Student: Which surface of the target does this nanobody cover? The target is a ribosomal protein L7ae family protein from Bacillota.

Target sequence: MPLSEIKETKNRTVGTKQTLKALQKGKAIKVFIALDAEKRVTDPVVALCKEKNVPVETVDTMAELGKSCGIAVGCACAAIIDPGKEV

Starting nanobody: DVQLVESGGGLVQPGGSLRLSCAASGFTFSLKTMGWFRQAPGKEREFIGAILIAIDLTYYAVSEKGRFTISRDNSKNTLYLQMNSLRPEDTAVYYCAAKKTSVAGDHGSSYFDYWGQGTLVTVSS

This is the structural model for those sequences.
């Protein structure tokens, strides 16, 4: 159940902009990348995950990742964030 | 049947270089996380680095400060470890490993599901 982690939490980002912001602020604890997303969109996210030592999991399609995040459209990137940092 | 077969080990002088290869079969090479570990006599197995192949994401143990480089050739289903500026303390059995999953960022040997038999690297005058 590789996507259960992101389905089961409200503490998440959905989409590239939110995910990059969470990574920059050190709030992201795991990132999901869709393999059918354009590399131009996902490469900056991957690079920042490497820089910040944040675990990455790949997902076959944007449609699958989007559904796991509860949205009607495809999603290139998503993240689980540290709930203690929302305060 | 997953098989990982390491090659390229041997005797090398201090300061030398060596490239290890890991031929992989029995799984979809381009979709997996693969890595290298080593084990020196009397020591625990040590993570060197890994790659999540599909997105070309490499990551290394902090102790490997730029002397070792992981690469791959998807057409040959082969993972490589380039080792430069070798020292006697690099003497160890080097293992190739693969995960069933496409998760990157962890270092422990327990996160890797498949292992090769290892190839011995000896660095000595």
């Amino acid at each position: 159940m590789p996507l259960s982690e992101i389905k089961e939490t409200k503490n998440r980002t959905v989409g590239t902009k939110q995910t990059l912001k969470a990574l920059q602020k050190g709030k992201a604890i795991k990132v999901f990348i869709a393999l059918d997303a354009e590399k131009r969109v996902t490469d900056p996210v991957v690079a920042l995950c490497k820089e910040k030592n944040v675990p990455v999991e790949t997902v076959d399609t944007m449609a699958e990742l989007g559904k796991s995040c509860g949205i009607a459209v495809g999603c290139a990137c998503a993240a689980i964030i540290d709930p203690g940092k929302e305060v | 049947d997953v098989q990982l077969v390491e090659s390229g080990g041997g005797l090398v002088q201090p300061g030398g270089s060596l490239r290890l290869s890991c031929a992989a079969s029995g799984f979809t090479f381009s979709l997996k996380t693969m890595g290298w570990f080593r084990q020196a006599p009397g020591k625990e197995r040590e993570f060197i680095g890994a790659i999540l192949i599909a997105i070309d994401l490499t990551y290394y143990a902090v102790s490997e400060k730029g002397r070792f480089t992981i690469s791959r050739d998807n057409s040959k289903n082969t993972l490589y470890l380039q080792m430069n500026s070798l020292r006697p303390e690099d003497t160890a059995v080097y293992y190739c490993a693969a995960k069933k999953t496409s998760v990157a960022g962890d270092h422990g040997s327990s996160y890797f599901d498949y292992w090769g038999q290892g190839t011995l690297v000896t660095v000595s005058s």

Tutor: It covers a strand and a neighboring helix. CDR3 forms backbone hydrogen bonds with target Val56 and Thr58 in the strand, while CDR2 lies against both that strand and target Val46 and Lys50 in the helix. Numbering is sequential along each chain, with no antibody scheme. The structures are computed, and every effect on binding is a prediction from them rather than a measurement.

Student: What happens with arginine in place of binder Phe29 in CDR1 and proline in place of binder Thr58 in CDR2?

Tutor: Predicted affinity decreases sharply, so the start remains the working design. Binder Thr58 hydrogen-bonds to target Lys50, while Phe29 has no consistent target contact. The candidate has no reliable modeled placement, and either substitution might disturb the nanobody's own shape.

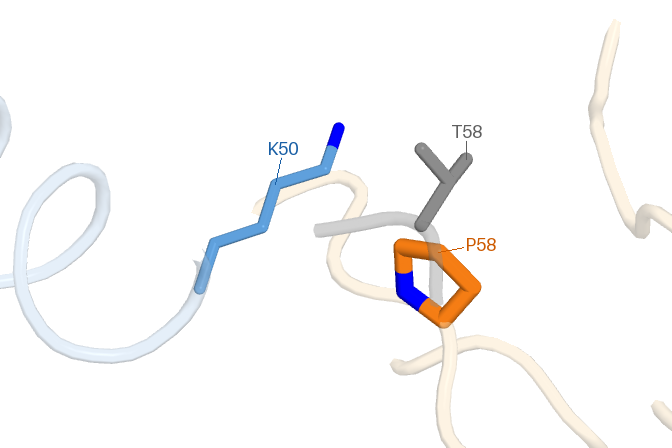
Proline in place of binder Thr58 near target Lys50, with the old side chain gray, the new one orange and the target blue. Throughout, dashed lines are the polar contacts of just the one model drawn; only those that persist from model to model count as bonds in the text.

Student: And asparagine in place of binder Ser102, in CDR3?

Tutor: Predicted affinity is about unchanged, and serine stays. Both residues hydrogen-bond to target Thr58, including backbone to backbone. Asparagine adds another hydrogen bond and some packing there, without evident benefit.

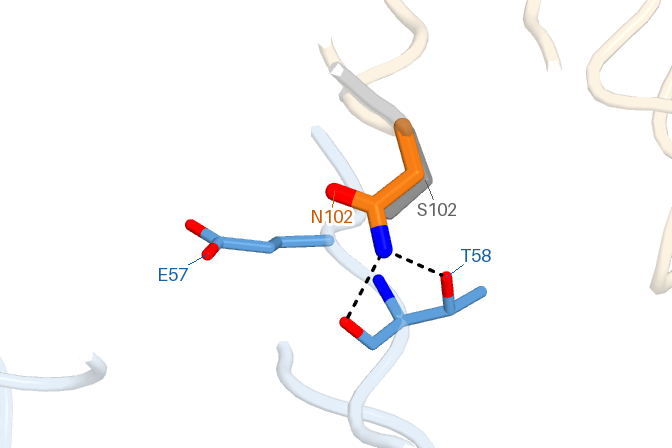
Asparagine in place of binder Ser102, with target Glu57 and Thr58.

Student: What about glutamate in place of binder Gly105, in the same loop?

Tutor: That is expected to hurt badly. Contacts don't explain it, since glycine has no persistent partner on the target and the candidate's position is uncertain. The loop may need glycine's small size or backbone freedom.

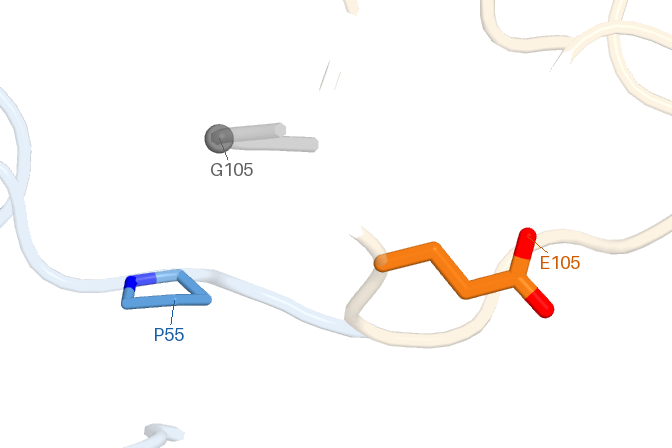
Glutamate in place of binder Gly105, overlaid on the earlier pose near target Pro55.

Student: How does arginine in place of binder Ile55, in CDR2, fare?

Tutor: Predicted affinity falls steeply. Isoleucine rests against target Val46 and Thr58, bridging helix and strand. Arginine yields no dependable arrangement, perhaps because a long, charged side chain suits this largely nonpolar spot poorly.

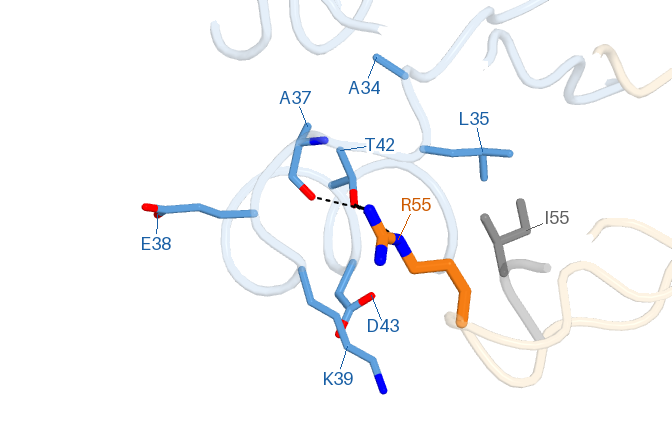
Arginine in place of binder Ile55, with target residues including Leu35, Glu38, Thr42 and Asp43.

Student: Suppose the binder has lysine in place of both Ile55 and CDR3's Val103?

Tutor: The pair is expected to hurt greatly. Ile55 normally meets target Val46 and Thr58, and Val103 meets target Glu57, but neither lysine can be placed with confidence. A positive charge might seem a match for Glu57, though this candidate cannot separate that effect from the loss of isoleucine.

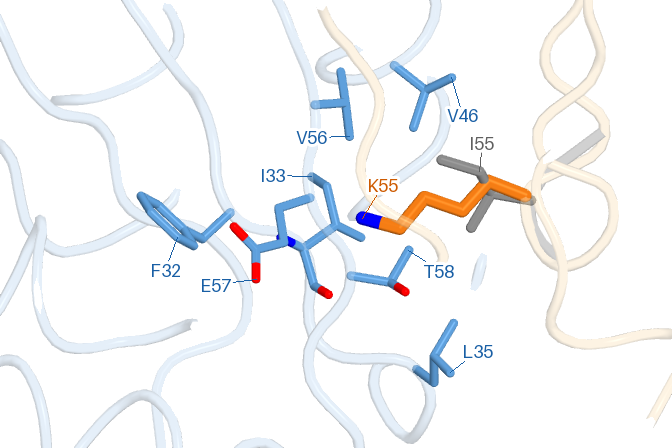
Lysine in place of binder Ile55, overlaid on the earlier pose near target Leu35, Val46, Val56 and Thr58.

Student: What of arginine in place of binder Leu57, in CDR2, with isoleucine in place of Val103?

Tutor: There is a large decrease in predicted affinity. Leu57 nestles among target Val46, Lys50 and Val56, and Val103 lies against target Glu57. The new contacts are unresolved. Arginine could put charge beside two valines and repel the lysine, but its effect is not isolated.

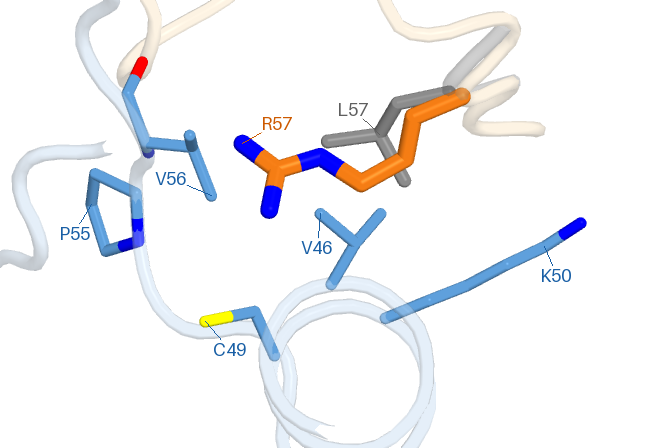
Arginine in place of binder Leu57, overlaid on the earlier pose near target Val46, Lys50 and Val56.

Student: And glycine in place of binder Ala54 with proline in place of binder Thr58, both in CDR2?

Tutor: Together they are expected to hurt. Alanine grazes target Leu35 and threonine bonds to target Lys50, whereas the candidate has no clear binding geometry. Glycine loosens a backbone and proline constrains it, so either could reshape CDR2.

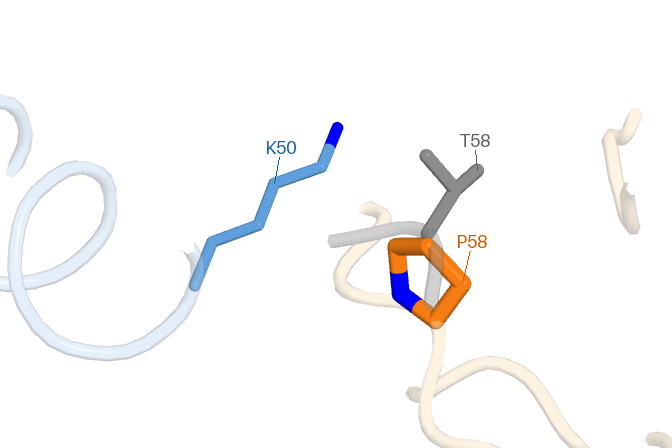
Proline in place of binder Thr58, beside target Lys50.

Student: What does glutamine in place of binder Thr58 do?

Tutor: It is expected to make little difference, so threonine stays. The hydrogen bond to target Lys50 gives way to a glancing contact, which suggests that this bond contributes little.

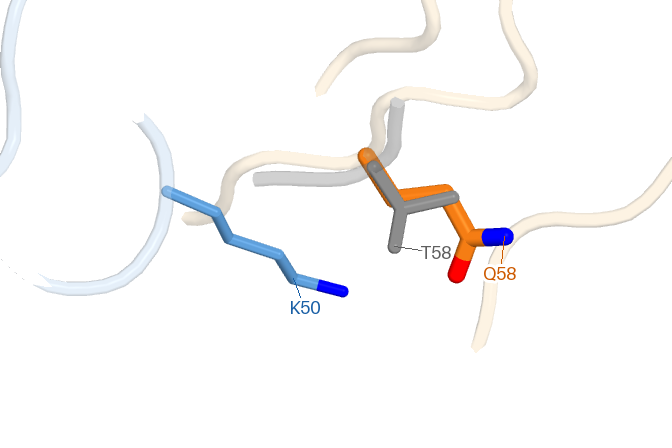
Glutamine in place of binder Thr58, beside target Lys50.

Student: How about isoleucine in place of binder Leu57 and serine in place of binder Thr58?

Tutor: Predicted affinity decreases. The model is too uncertain to show whether the packing against target Val46, Lys50 and Val56, or the bond to Lys50, survives. Both substitutions conserve chemistry, so shape may matter here, though neither can be singled out.

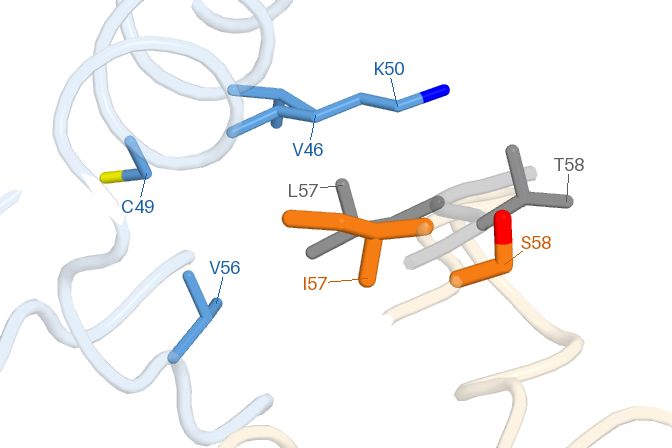
Isoleucine and serine in place of binder Leu57 and Thr58, with target Val46, Cys49, Lys50 and Val56.

Student: In CDR1, what follows from valine in place of binder Leu31?

Tutor: It is expected to hurt. Leucine only brushes target Leu35, and the shorter valine gives no trustworthy pose. So faint a contact does not readily explain the loss.

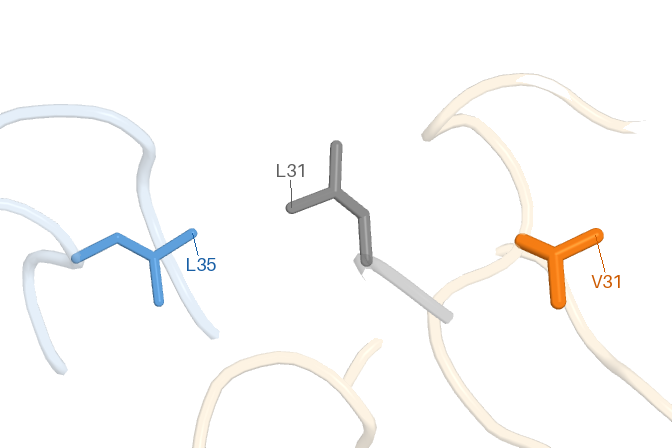
Valine in place of binder Leu31, overlaid on the earlier pose near target Leu35.

Student: What about lysine in place of binder Leu57 with aspartate in place of binder Thr58?

Tutor: Predicted affinity drops a long way. Leucine's packing between helix and strand and threonine's bond to target Lys50 have no reliably modeled replacements. Aspartate could in principle pair with Lys50, but any such gain appears outweighed, possibly by putting charge in leucine's nonpolar site.

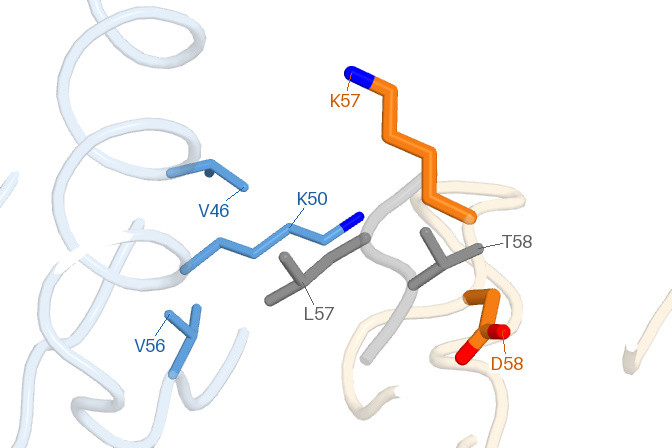
Lysine and aspartate in place of binder Leu57 and Thr58, with target Val46, Lys50 and Val56.

Student: And leucine in place of binder Ala54 with asparagine in place of Ile55?

Tutor: This combination is expected to hurt severely. Alanine sits lightly against target Leu35 and isoleucine against target Val46 and Thr58, while the candidate's contacts are uncertain. Crowding by leucine, the polarity of asparagine, or both could be responsible.

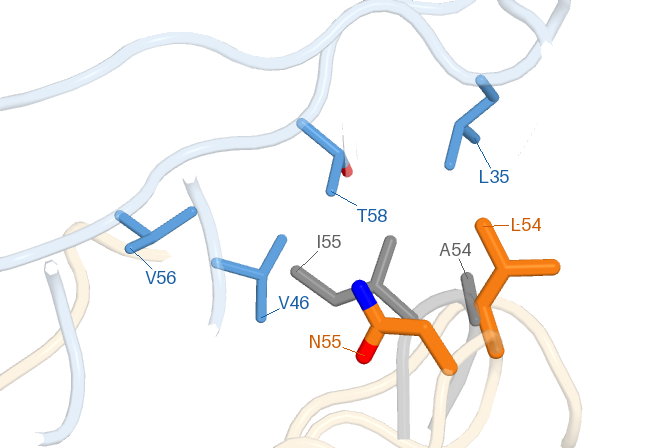
Leucine and asparagine in place of binder Ala54 and Ile55, overlaid on the earlier pose near target Leu35, Val46, Val56 and Thr58.

Student: What happens with valine in place of binder Ala104, in CDR3?

Tutor: Predicted affinity increases greatly, and this becomes the working design. The backbone hydrogen bond with target Val56 persists. Elsewhere, binder Tyr59 in CDR2 gains hydrogen bonds to the backbones of target Cys49 and Val54 and leans on target Lys50, while binder Thr58 loses its bond to that lysine. Valine favors an extended backbone, so it may steady the strand pairing and help CDR2 settle.

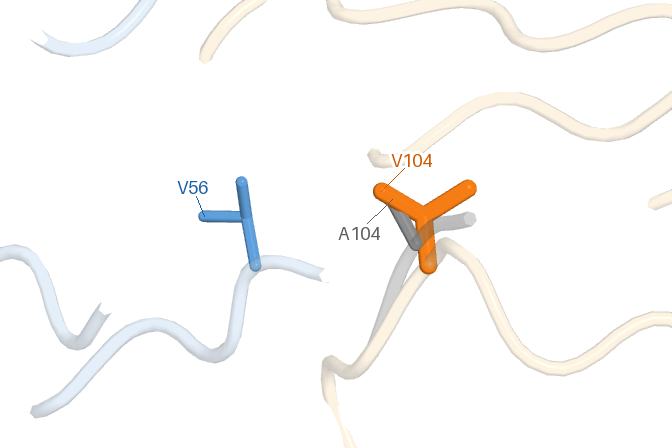
Valine in place of binder Ala104, with target Val56.

Student: On that background, what about glycine in place of binder Ala54 and lysine in place of Ser102?

Tutor: They are expected to hurt a great deal. In the working design, Ala54 packs against target Leu35 and Ser102 hydrogen-bonds to target Thr58. The candidate cannot be positioned reliably, and a disturbance at either site might account for that.

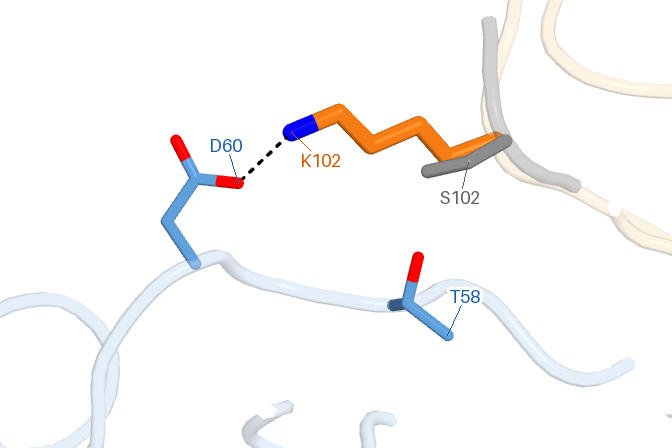
Lysine in place of binder Ser102, with target Thr58 and Asp60.

Student: And tryptophan in place of binder Ala54?

Tutor: Predicted affinity decreases sharply. Alanine's methyl group fits against target Leu35, whereas tryptophan produces no convincing complex. Its double ring is probably too large for the space.

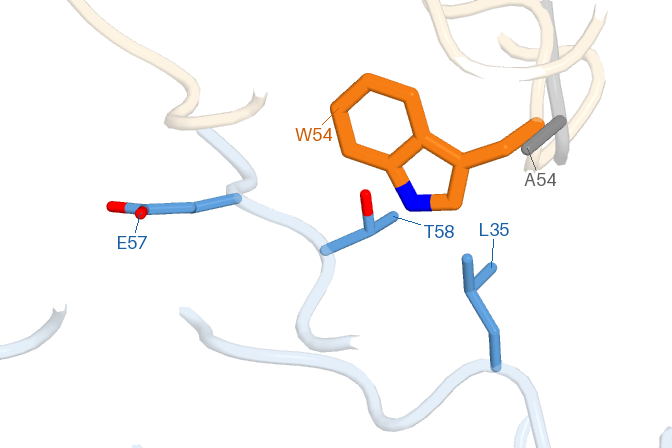
Tryptophan in place of binder Ala54, overlaid on the earlier pose near target Leu35, Glu57 and Thr58.

Student: How does CDR3 take isoleucine in place of Val103 and tyrosine in place of Asp106?

Tutor: The pair is expected to help, and both join the working design. Isoleucine keeps valine's contact with target Glu57, and tyrosine lies against target Pro55, which aspartate scarcely reaches. Aromatic rings often pack well with proline, but the gain cannot be assigned to tyrosine alone.

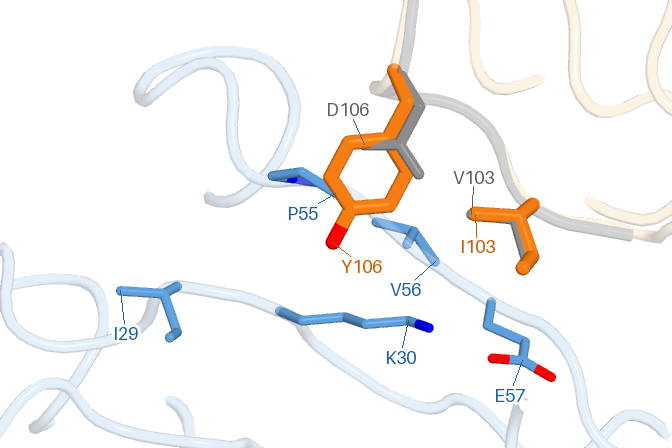
Isoleucine and tyrosine in place of binder Val103 and Asp106, with target residues including Lys30, Pro55 and Glu57.

Student: What about asparagine in place of that binder Ile103?

Tutor: Predicted affinity falls heavily. Isoleucine lies along target Glu57, and with asparagine the pose becomes uncertain. Glutamate has a nonpolar stem, which may favor a hydrophobic neighbor. Asparagine is also less inclined than valine or isoleucine to form a strand.

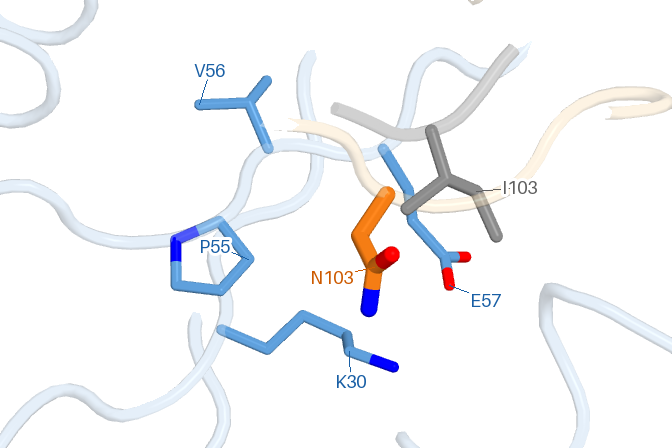
Asparagine in place of binder Ile103, with target Lys30, Pro55, Val56 and Glu57.

Student: And arginine in place of binder Ser102?

Tutor: Predicted affinity increases, so arginine enters the working design. It keeps the backbone pairing with target Thr58 and trades serine's other hydrogen bonds for a salt bridge to target Asp60, in a loop. Binder Ile103 also gains contact with target Lys30. Arginine's reach and charge plausibly explain the benefit. The earlier lysine comes with a second substitution, so it cannot show whether charge alone suffices.

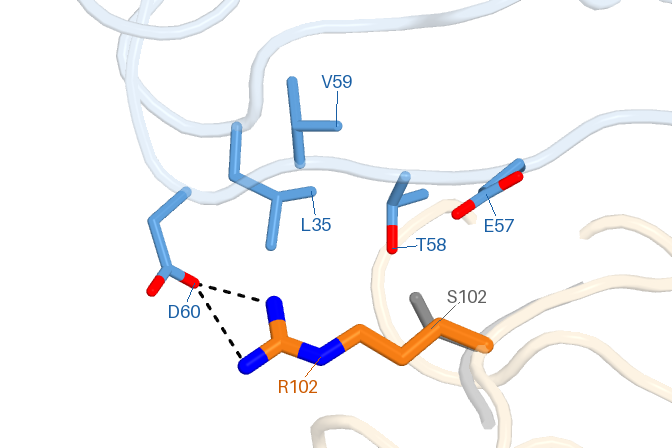
Arginine in place of binder Ser102, with target residues including Glu57, Thr58 and Asp60.

Student: What does tyrosine in place of binder Leu52, in CDR2, do?

Tutor: It is expected to hurt greatly. Leucine contacts target Val56 and Thr58. Tyrosine keeps only the latter, adding a hydrogen bond to it. Binder Ile55 picks up target Val56, but binder Ala54 loses its packing with target Leu35, as does binder Tyr59 with target Cys49 and Val54. The larger ring may unseat its neighbors.

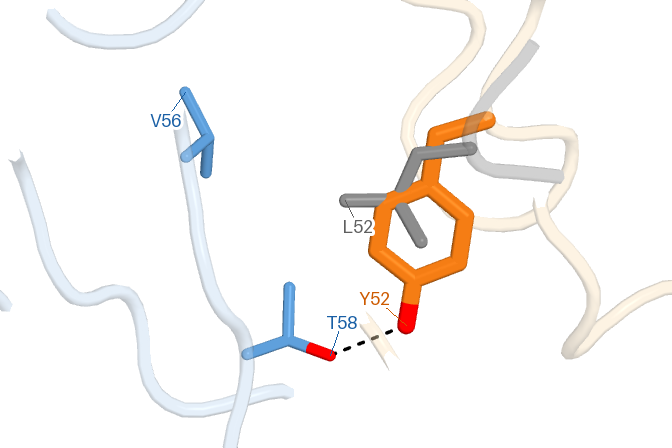
Tyrosine in place of binder Leu52, with target Val56 and Thr58.

Student: Which design ranks highest overall?

Tutor: The one carrying Arg102, Ile103, Val104 and Tyr106. Its predicted affinity is far above the start's, and its interface is modeled with confidence.

Its sequence: DVQLVESGGGLVQPGGSLRLSCAASGFTFSLKTMGWFRQAPGKEREFIGAILIAIDLTYYAVSEKGRFTISRDNSKNTLYLQMNSLRPEDTAVYYCAAKKTRIVGYHGSSYFDYWGQGTLVTVSS

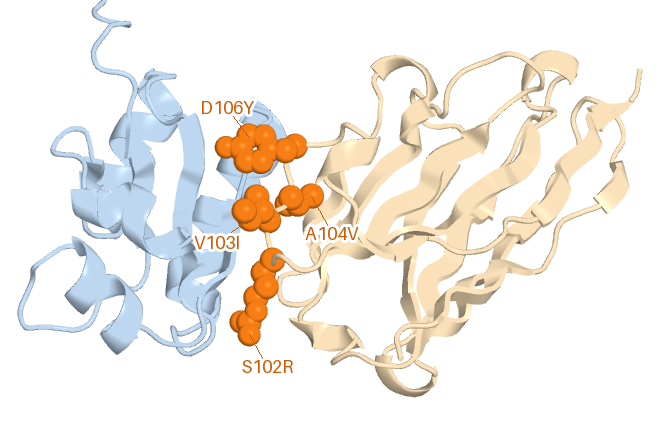
The whole final complex, with the target pale blue, the binder pale orange and side chains that differ from the start as orange spheres.

Student: So what does this target want from a binder?

Tutor: The predictions favor a CDR3 that pairs its backbone with target Val56 and Thr58. That loop does best with arginine at 102 reaching target Asp60, branched hydrophobic residues at 103 and 104, glycine at 105 and possibly an aromatic ring at 106 against target Pro55. In CDR2, they favor aliphatic Leu52, Ile55 and Leu57 across the strand and helix, a small Ala54 beside target Leu35, and Tyr59 bonding to the target's backbone. They disfavor large rings at binder positions 52 and 54, positive charge at 55 and probably 57, asparagine at 103, glutamate at 105 and valine at 31. Proline at binder position 58 also looks best avoided, although it appears only alongside other substitutions.